Nanobody design against a DUF3303 domain-containing protein from Chloroflexota

Target sequence: MLHMVMLNHTSDNCPGVSIPIRDRVLTMFNTLEEVLSKHSCSLVGSWINKSSHVSFFLVEGPDAHAVDSLIVDFGLAVWNHAVIYPVMEFEQAVTGLPTG

Starting nanobody, numbered sequentially along the chain: EVQLVESGGGLVQAGDSLRLSCTASGRIDSIDLMAWFRQAPGKEREFVSVIDWSSRETDYADSVRGRFSISADSAKNTVYLQMNSLKPEDTAVYYCAVLVIDEDESGDLYKPSFHWGQGTQVTVSS

The predicted pose of the binder on its target:
């Protein structure tokens, strides 16, 4: 099941200005595949909005608890407020609609 | 896609120096940082050094600080790791890594991705 994870941090907790936060990001990337596998998750995509200090991770995982454990294990909850949205592709959501 | 090719590994004796290089190709104008990691047999991969591509600011793991030096040649899209006073404990496969940050169509969203080279063996004998 797809989950959109929205992470938001303050400007002084940004990897672009904080060496300790940059180090956490490097550690996350170094362990990325191991931690994803540990939680039966895979990363579909990631995006950053620099002006709002928001990042998005699109995660395939068995349930929201697995995705939550993943976010904690990456250490992302230490410097971000995290929200997990179960999502589906728009085309999947509309395939059952009558079209003719 | 970004591709990374490491070179310069080999067998040396304790106290010797060695210089690794890593050349990036592909979407290289999106590089944010380049880094070196290493993995000794039976151990987890560990951070060695990083260079910020634009500012040239560097950092090092404590175990190599003062002995290793990272540098970049942007004309050649190449990062180097100068390893001095090598110890048997430095024996590992050394991996180059790059963080690229691409812009999307809106210009306000960036796509980070992290890429690894295939590694080069460094062996330090006593």
């Amino acid at each position: 099941m797809l989950h959109m994870v929205m992470l938001n941090h303050t400007s002084d907790n940004c990897p672009g200005v904080s060496i300790p936060i940059r180090d956490r990001v490097l550690t996350m990337f170094n362990t990325l595949e191991e931690v994803l596998s540990k939680h039966s998750c895979s990363l579909v995509g990631s995006w950053i909005n620099k002006s709002s200090h928001v990042s998005f991770f699109l995660v395939e995982g068995p349930d929201a608890h697995a995705v939550d454990s993943l976010i904690v294990d990456f250490g992302l909850a230490v410097w971000n407020h995290a929200v997990i949205y179960p999502v589906m592709e728009f085309e999947q959501a509309v395939t059952g609609l009558p079209t003719g | 896609e970004v591709q990374l090719v490491e070179s310069g590994g080999g067998l040396v004796q304790a106290g010797d120096s060695l210089r690794l290089s890593c050349t990036a190709s592909g979407r290289i104008d999106s590089i944010d940082l380049m880094a070196w990691f290493r993995q000794a047999p039976g151990k987890e991969r560990e951070f060695v050094s990083v260079i910020d591509w634009s500012s040239r600011e560097t950092d090092y793991a404590d175990s190599v600080r003062g002995r290793f030096s990272i540098s970049a040649d942007s004309a050649k899209n190449t990062v180097y790791l100068q390893m001095n006073s090598l110890k048997p404990e430095d024996t590992a496969v050394y991996y180059c890594a790059v963080l690229v940050i691409d812009e999307d169509e809106s210009g306000d969203l960036y796509k980070p991705s992290f890429h690894w080279g295939q590694g080069t063996q460094v062996t330090v004998s006593s």

All structures and effects described here come from computational predictions of the complex, not from measurements.

Variant 1 pairs L33F in the binder's CDR1 with D59S in CDR2. Predicted affinity decreases sharply from the starting design, which remains the incumbent. Originally, L33 rests against target L26, while D59 forms a salt bridge with target R22 but also lies near the like-charged D23. The variant cannot be placed reliably on the target. A crowding aromatic ring or a lost salt bridge could be responsible, and the two cannot be separated.

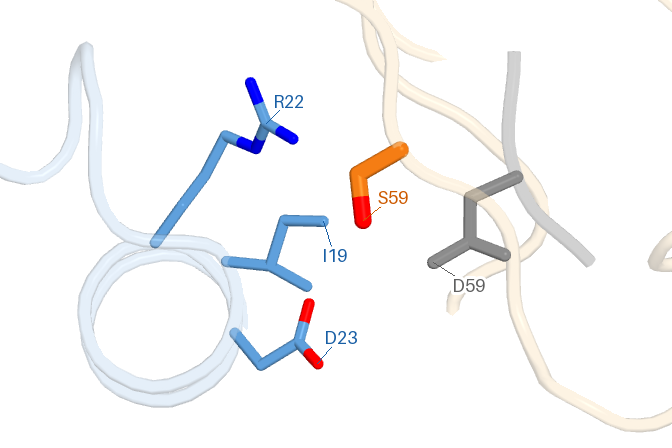
D59S beside target I19, R22 and D23, with the old side chain gray, the new one orange and target residues blue. Only one of the repeated predictions is pictured each time, with dashes for its possible hydrogen bonds; the text counts only contacts that most of the models share.

Variant 2 makes the CDR3 swap Y110F. Predicted affinity is essentially unchanged, so Y110 stays. Either residue forms a backbone-to-backbone hydrogen bond with target I48 and lies against target K50. Phenylalanine adds packing on I48, and binder I101 reaches K50, without evident benefit. The tyrosine hydroxyl appears dispensable.

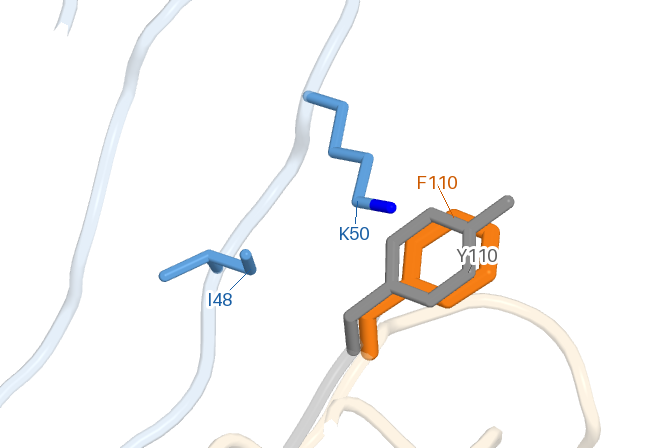
Y110F with target I48 and K50.

Variant 3 introduces P112I in CDR3. Predicted affinity increases, making this the incumbent. Proline packs along the target strand at S46, W47 and I48, and its backbone hydrogen-bonds to S46. Isoleucine gives up the W47 contact but keeps the others and adds a backbone-to-backbone hydrogen bond with S46. Unlike proline, it has an amide hydrogen to donate, which plausibly improves pairing with the strand.

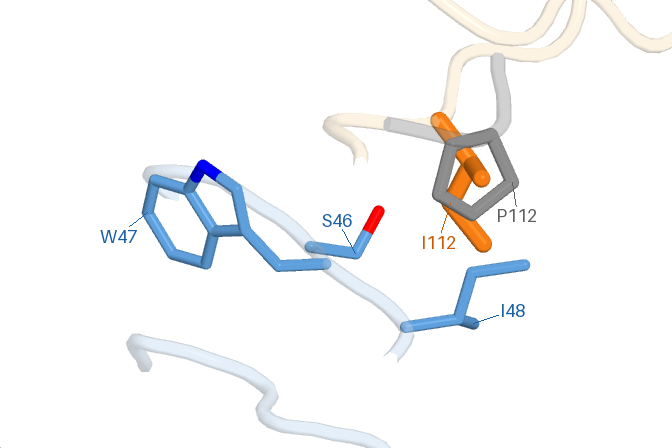
P112I with target S46, W47 and I48.

Variant 4 carries F114L, also in CDR3. The result is a large decrease in predicted affinity, and the swap is dropped. In the incumbent, F114 lies against F29 on a target helix; with leucine, no dependable binding pose emerges. Hydrophobicity alone seems insufficient here, perhaps because leucine lacks the ring's reach and flat face.

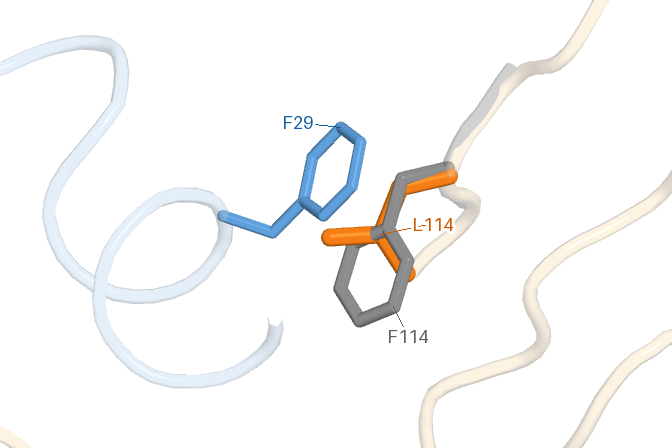
F114L with target F29.

Variant 5 tests D108F in CDR3. Predicted affinity holds about level, and the incumbent stands. D108 only grazes the target from I48 to S51. F108 hydrogen-bonds to target N49 through its backbone, while binder Y110 loses its contact with target K50. The new ring finds no steady packing, which may explain why it adds nothing.

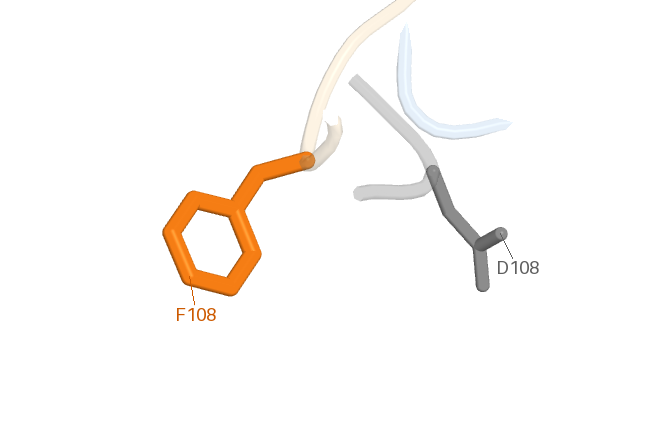
D108F, with the old binder laid onto the new pose and no target residue near enough to draw.

Variant 6 places L33K in CDR1. Predicted affinity decreases steeply, so L33 is retained. Leucine offers a nonpolar surface to target L26, whereas the lysine variant has no trustworthy pose. Burying a charge against L26, near the positive target R22, is probably costly. Together with variant 1, this hints that the position is selective about both shape and polarity.

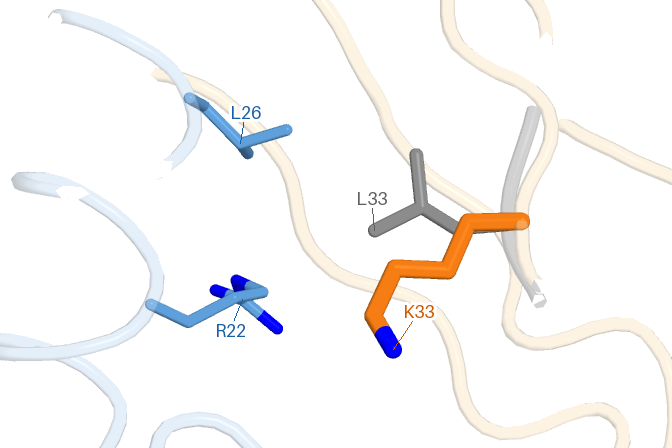
L33K with target R22 and L26.

Variant 7 trims CDR3 with L109G. Predicted affinity decreases greatly, and the incumbent is kept. L109 sits on the target's strand residues W47 and F56, while glycine makes no lasting contact. A salt bridge appears between binder E57 and target R22 but does not make up the difference. Lost hydrophobic packing is the likely cause, possibly compounded by a more flexible loop.

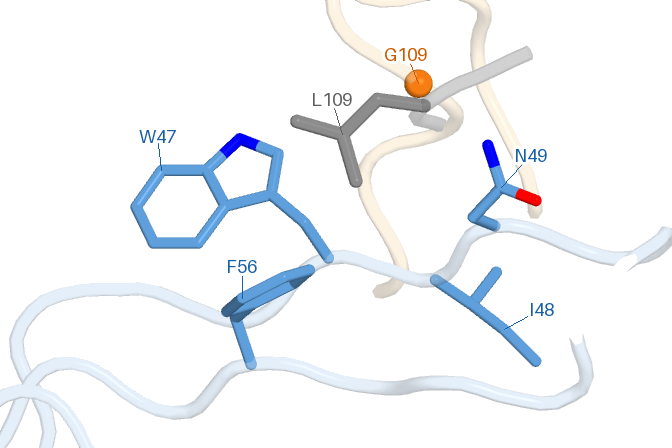
L109G with target W47, I48, N49 and F56.

Variant 8 changes the same residue with L109R. Predicted affinity decreases, though less than with glycine, and leucine stays. Despite its length, arginine neither takes over the packing on target W47 and F56 nor finds another steady partner. Both swaps suggest that this aromatic patch needs a nonpolar side chain seated on it.

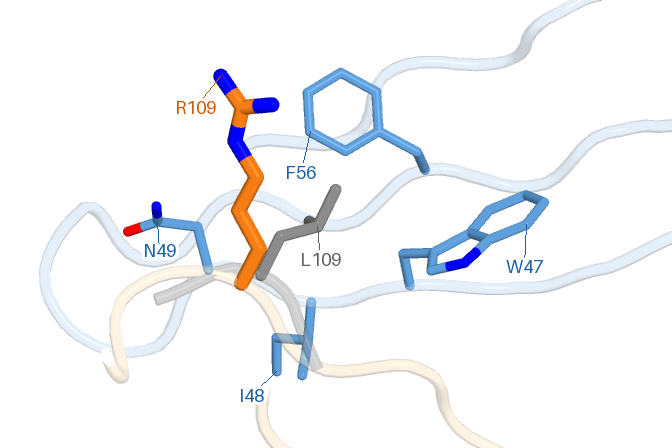
L109R with target W47, I48, N49 and F56.

Variant 9 combines I28T in CDR1 with F114W in CDR3. Predicted affinity increases, and both swaps enter the incumbent. Position 28 has no persistent target contact before or after. W114 spans target L26 and F29, where phenylalanine reached only F29. Binder I101 also gains packing on target I48, and binder I112 on target W47. The larger ring is an appealing explanation, but this variant cannot divide the credit.

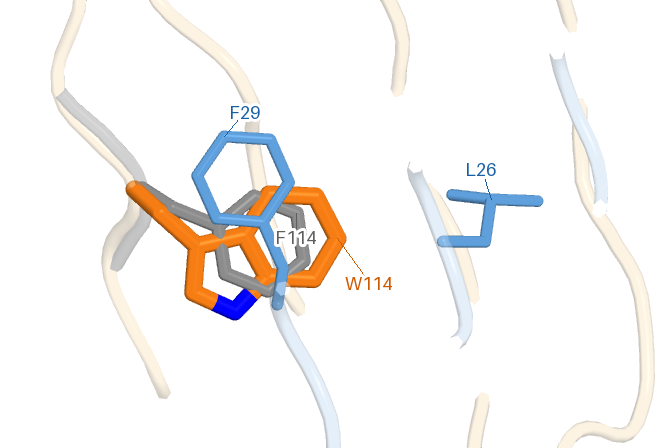
F114W with target L26 and F29.

Variant 10 applies W114D. A large decrease in predicted affinity follows, so tryptophan is kept. The indole covers target L26 and F29, but with aspartate the complex cannot be modelled with confidence. A short, charged side chain is presumably a poor match for this nonpolar surface. As with leucine, removing the aromatic ring is not tolerated.

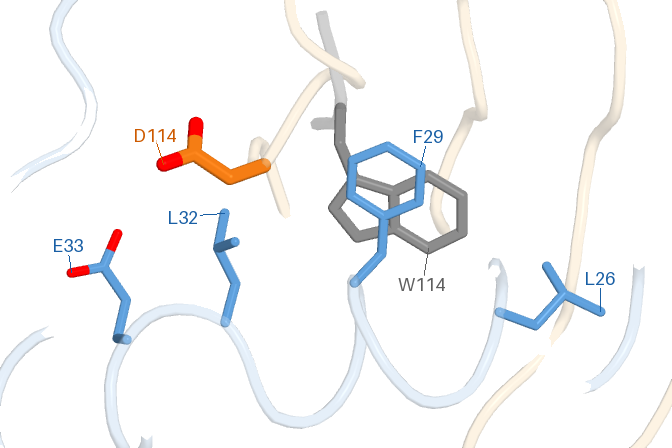
W114D laid onto the earlier design's pose, with target L26, F29, L32 and E33.

Variant 11 restores two starting residues with I112P and W114F. Predicted affinity decreases sharply, and neither reversion is adopted. P112 still lies along target S46, W47 and I48 but loses both hydrogen bonds to S46. F114 still touches target L26 and F29, while binder I101 leaves target I48. Because T28 remains, it evidently cannot sustain the gains alone. The loss of strand bonding fits variant 3, although the smaller ring may also contribute.

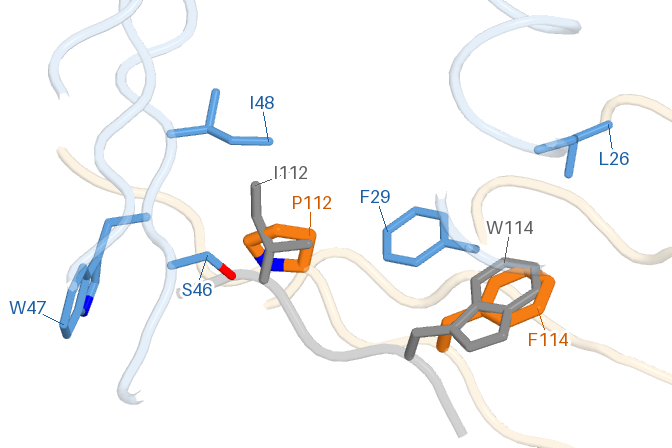
I112P and W114F with target L26, F29, S46, W47 and I48.

Variant 12 joins D52N in CDR2 with D108R in CDR3. Predicted affinity decreases by a wide margin, leaving the incumbent in place. D52 only brushes target R22, and D108 now hydrogen-bonds to target N49 through its backbone. The variant yields no reliable pose. These light contacts do not explain so large a loss. Making the binder more positive near target R22 and K50 might matter, but neither swap is isolated.

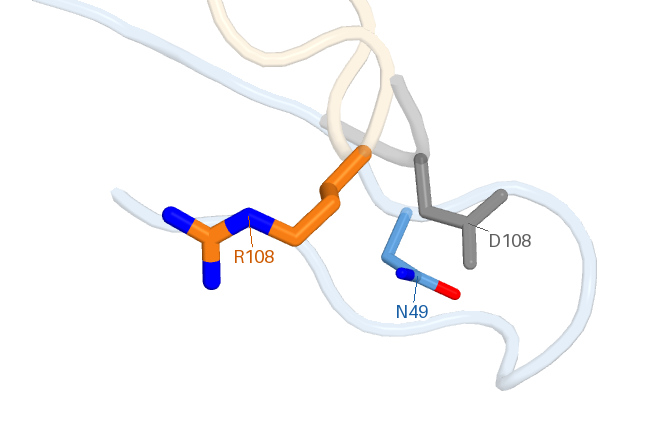
D108R with target N49.

Variant 13 brings S54D into CDR2. Predicted affinity barely moves, and serine stays. Neither side chain engages the target consistently, so the added charge appears to have no partner.

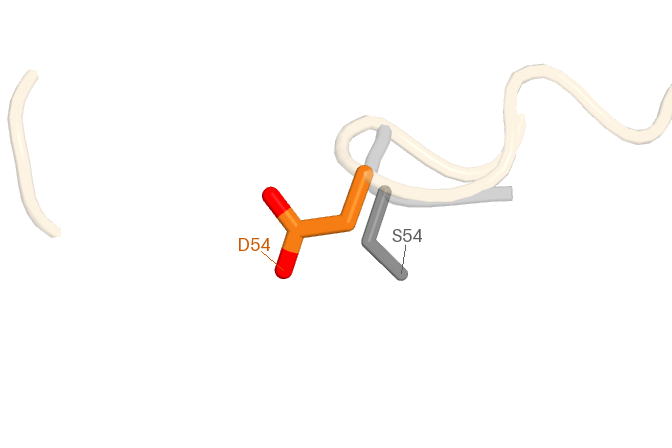
S54D, with no target residue near enough to draw.

Variant 14 uses I101L in CDR3. Predicted affinity increases, and this becomes the incumbent. I101 packs against target I48 and K50, whereas leucine only skims them. The contacts therefore do not explain the gain. Moving the side chain's branch away from the backbone may help the loop settle, but that is conjecture.

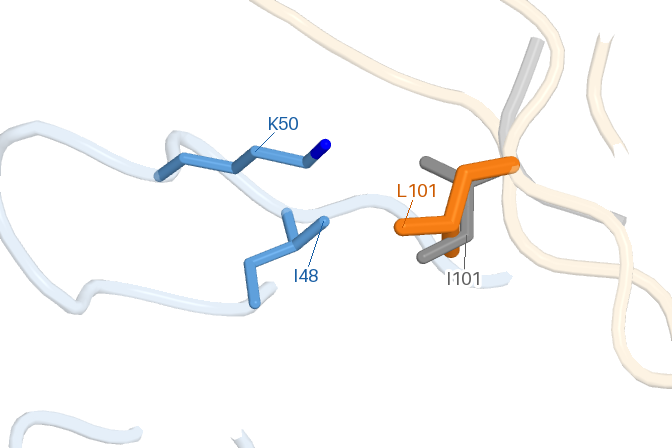
I101L with target I48 and K50.

Variant 15 makes the neighboring CDR3 swap D102E. There is no appreciable change in predicted affinity, and D102 is retained. The swap preserves the charge, and the extra methylene brings no stable contact with the target.

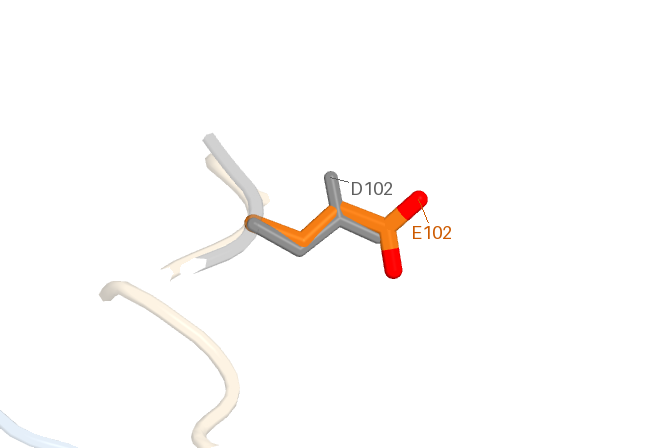
D102E, with no target residue near enough to draw.

Variant 16 enlarges a CDR2 side chain with V50I. Predicted affinity stays about the same, so the swap is not carried forward. Valine touches target L26, and isoleucine also reaches target R22. Binder R45, D59 and I112 gain packing on target N30, R22 and F29, respectively, and D59 no longer sits close to target D23. However, binder L33 loses target L26. The contacts seem to be redistributed without net benefit.

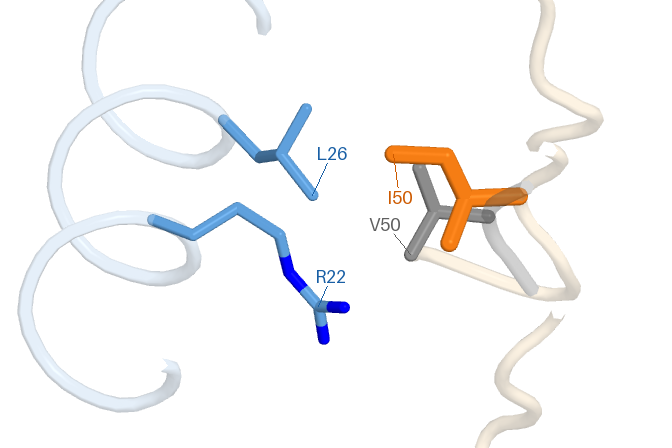
V50I with target R22 and L26.

The best design overall is variant 14, carrying I28T, I101L, P112I and F114W. Its predicted affinity is far higher than that of the starting nanobody, and its modelled interface is moderately confident.

Final sequence: EVQLVESGGGLVQAGDSLRLSCTASGRTDSIDLMAWFRQAPGKEREFVSVIDWSSRETDYADSVRGRFSISADSAKNTVYLQMNSLKPEDTAVYYCAVLVLDEDESGDLYKISWHWGQGTQVTVSS

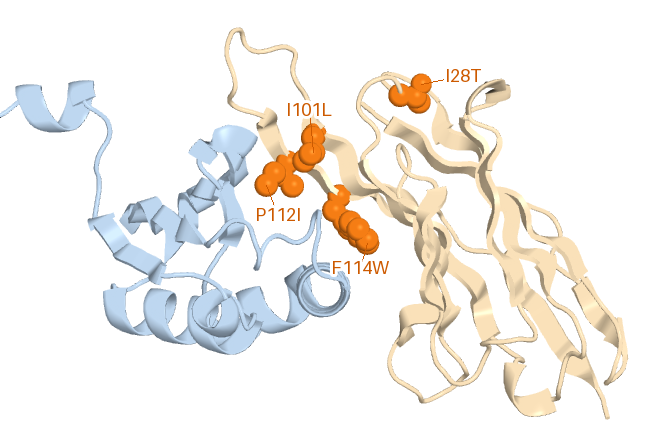
The final complex, with the target pale blue, the binder pale orange and the side chains that differ from the start as orange spheres.

The predictions favor a binder that engages two target surfaces together. On the helical surface, target L26 and F29 suit a large aromatic at binder position 114, with tryptophan in the best design. Binder L33, F47 and V50 surround target L26, and binder L99 adds packing on target F29. Target N30 is held by hydrogen bonds from framework R45 and packing from framework F37 and W116, although those binder positions are untested.

Along the target strand, the predictions favor backbone pairing backed by hydrophobic side chains. Binder position 112 pairs with target S46 and does better as isoleucine than proline. Position 110 pairs with target I48 and accepts tyrosine or phenylalanine. Binder L109 covers target W47 and F56, and leucine is preferred to isoleucine at binder position 101 for reasons that remain unclear.

The predictions argue against charged side chains at binder positions 33, 109 and 114, glycine at 109, leucine at 114 and proline at 112. The pairs L33F with D59S and D52N with D108R are also best avoided, while the swaps tried at 50, 54 and 102 offer no predicted gain.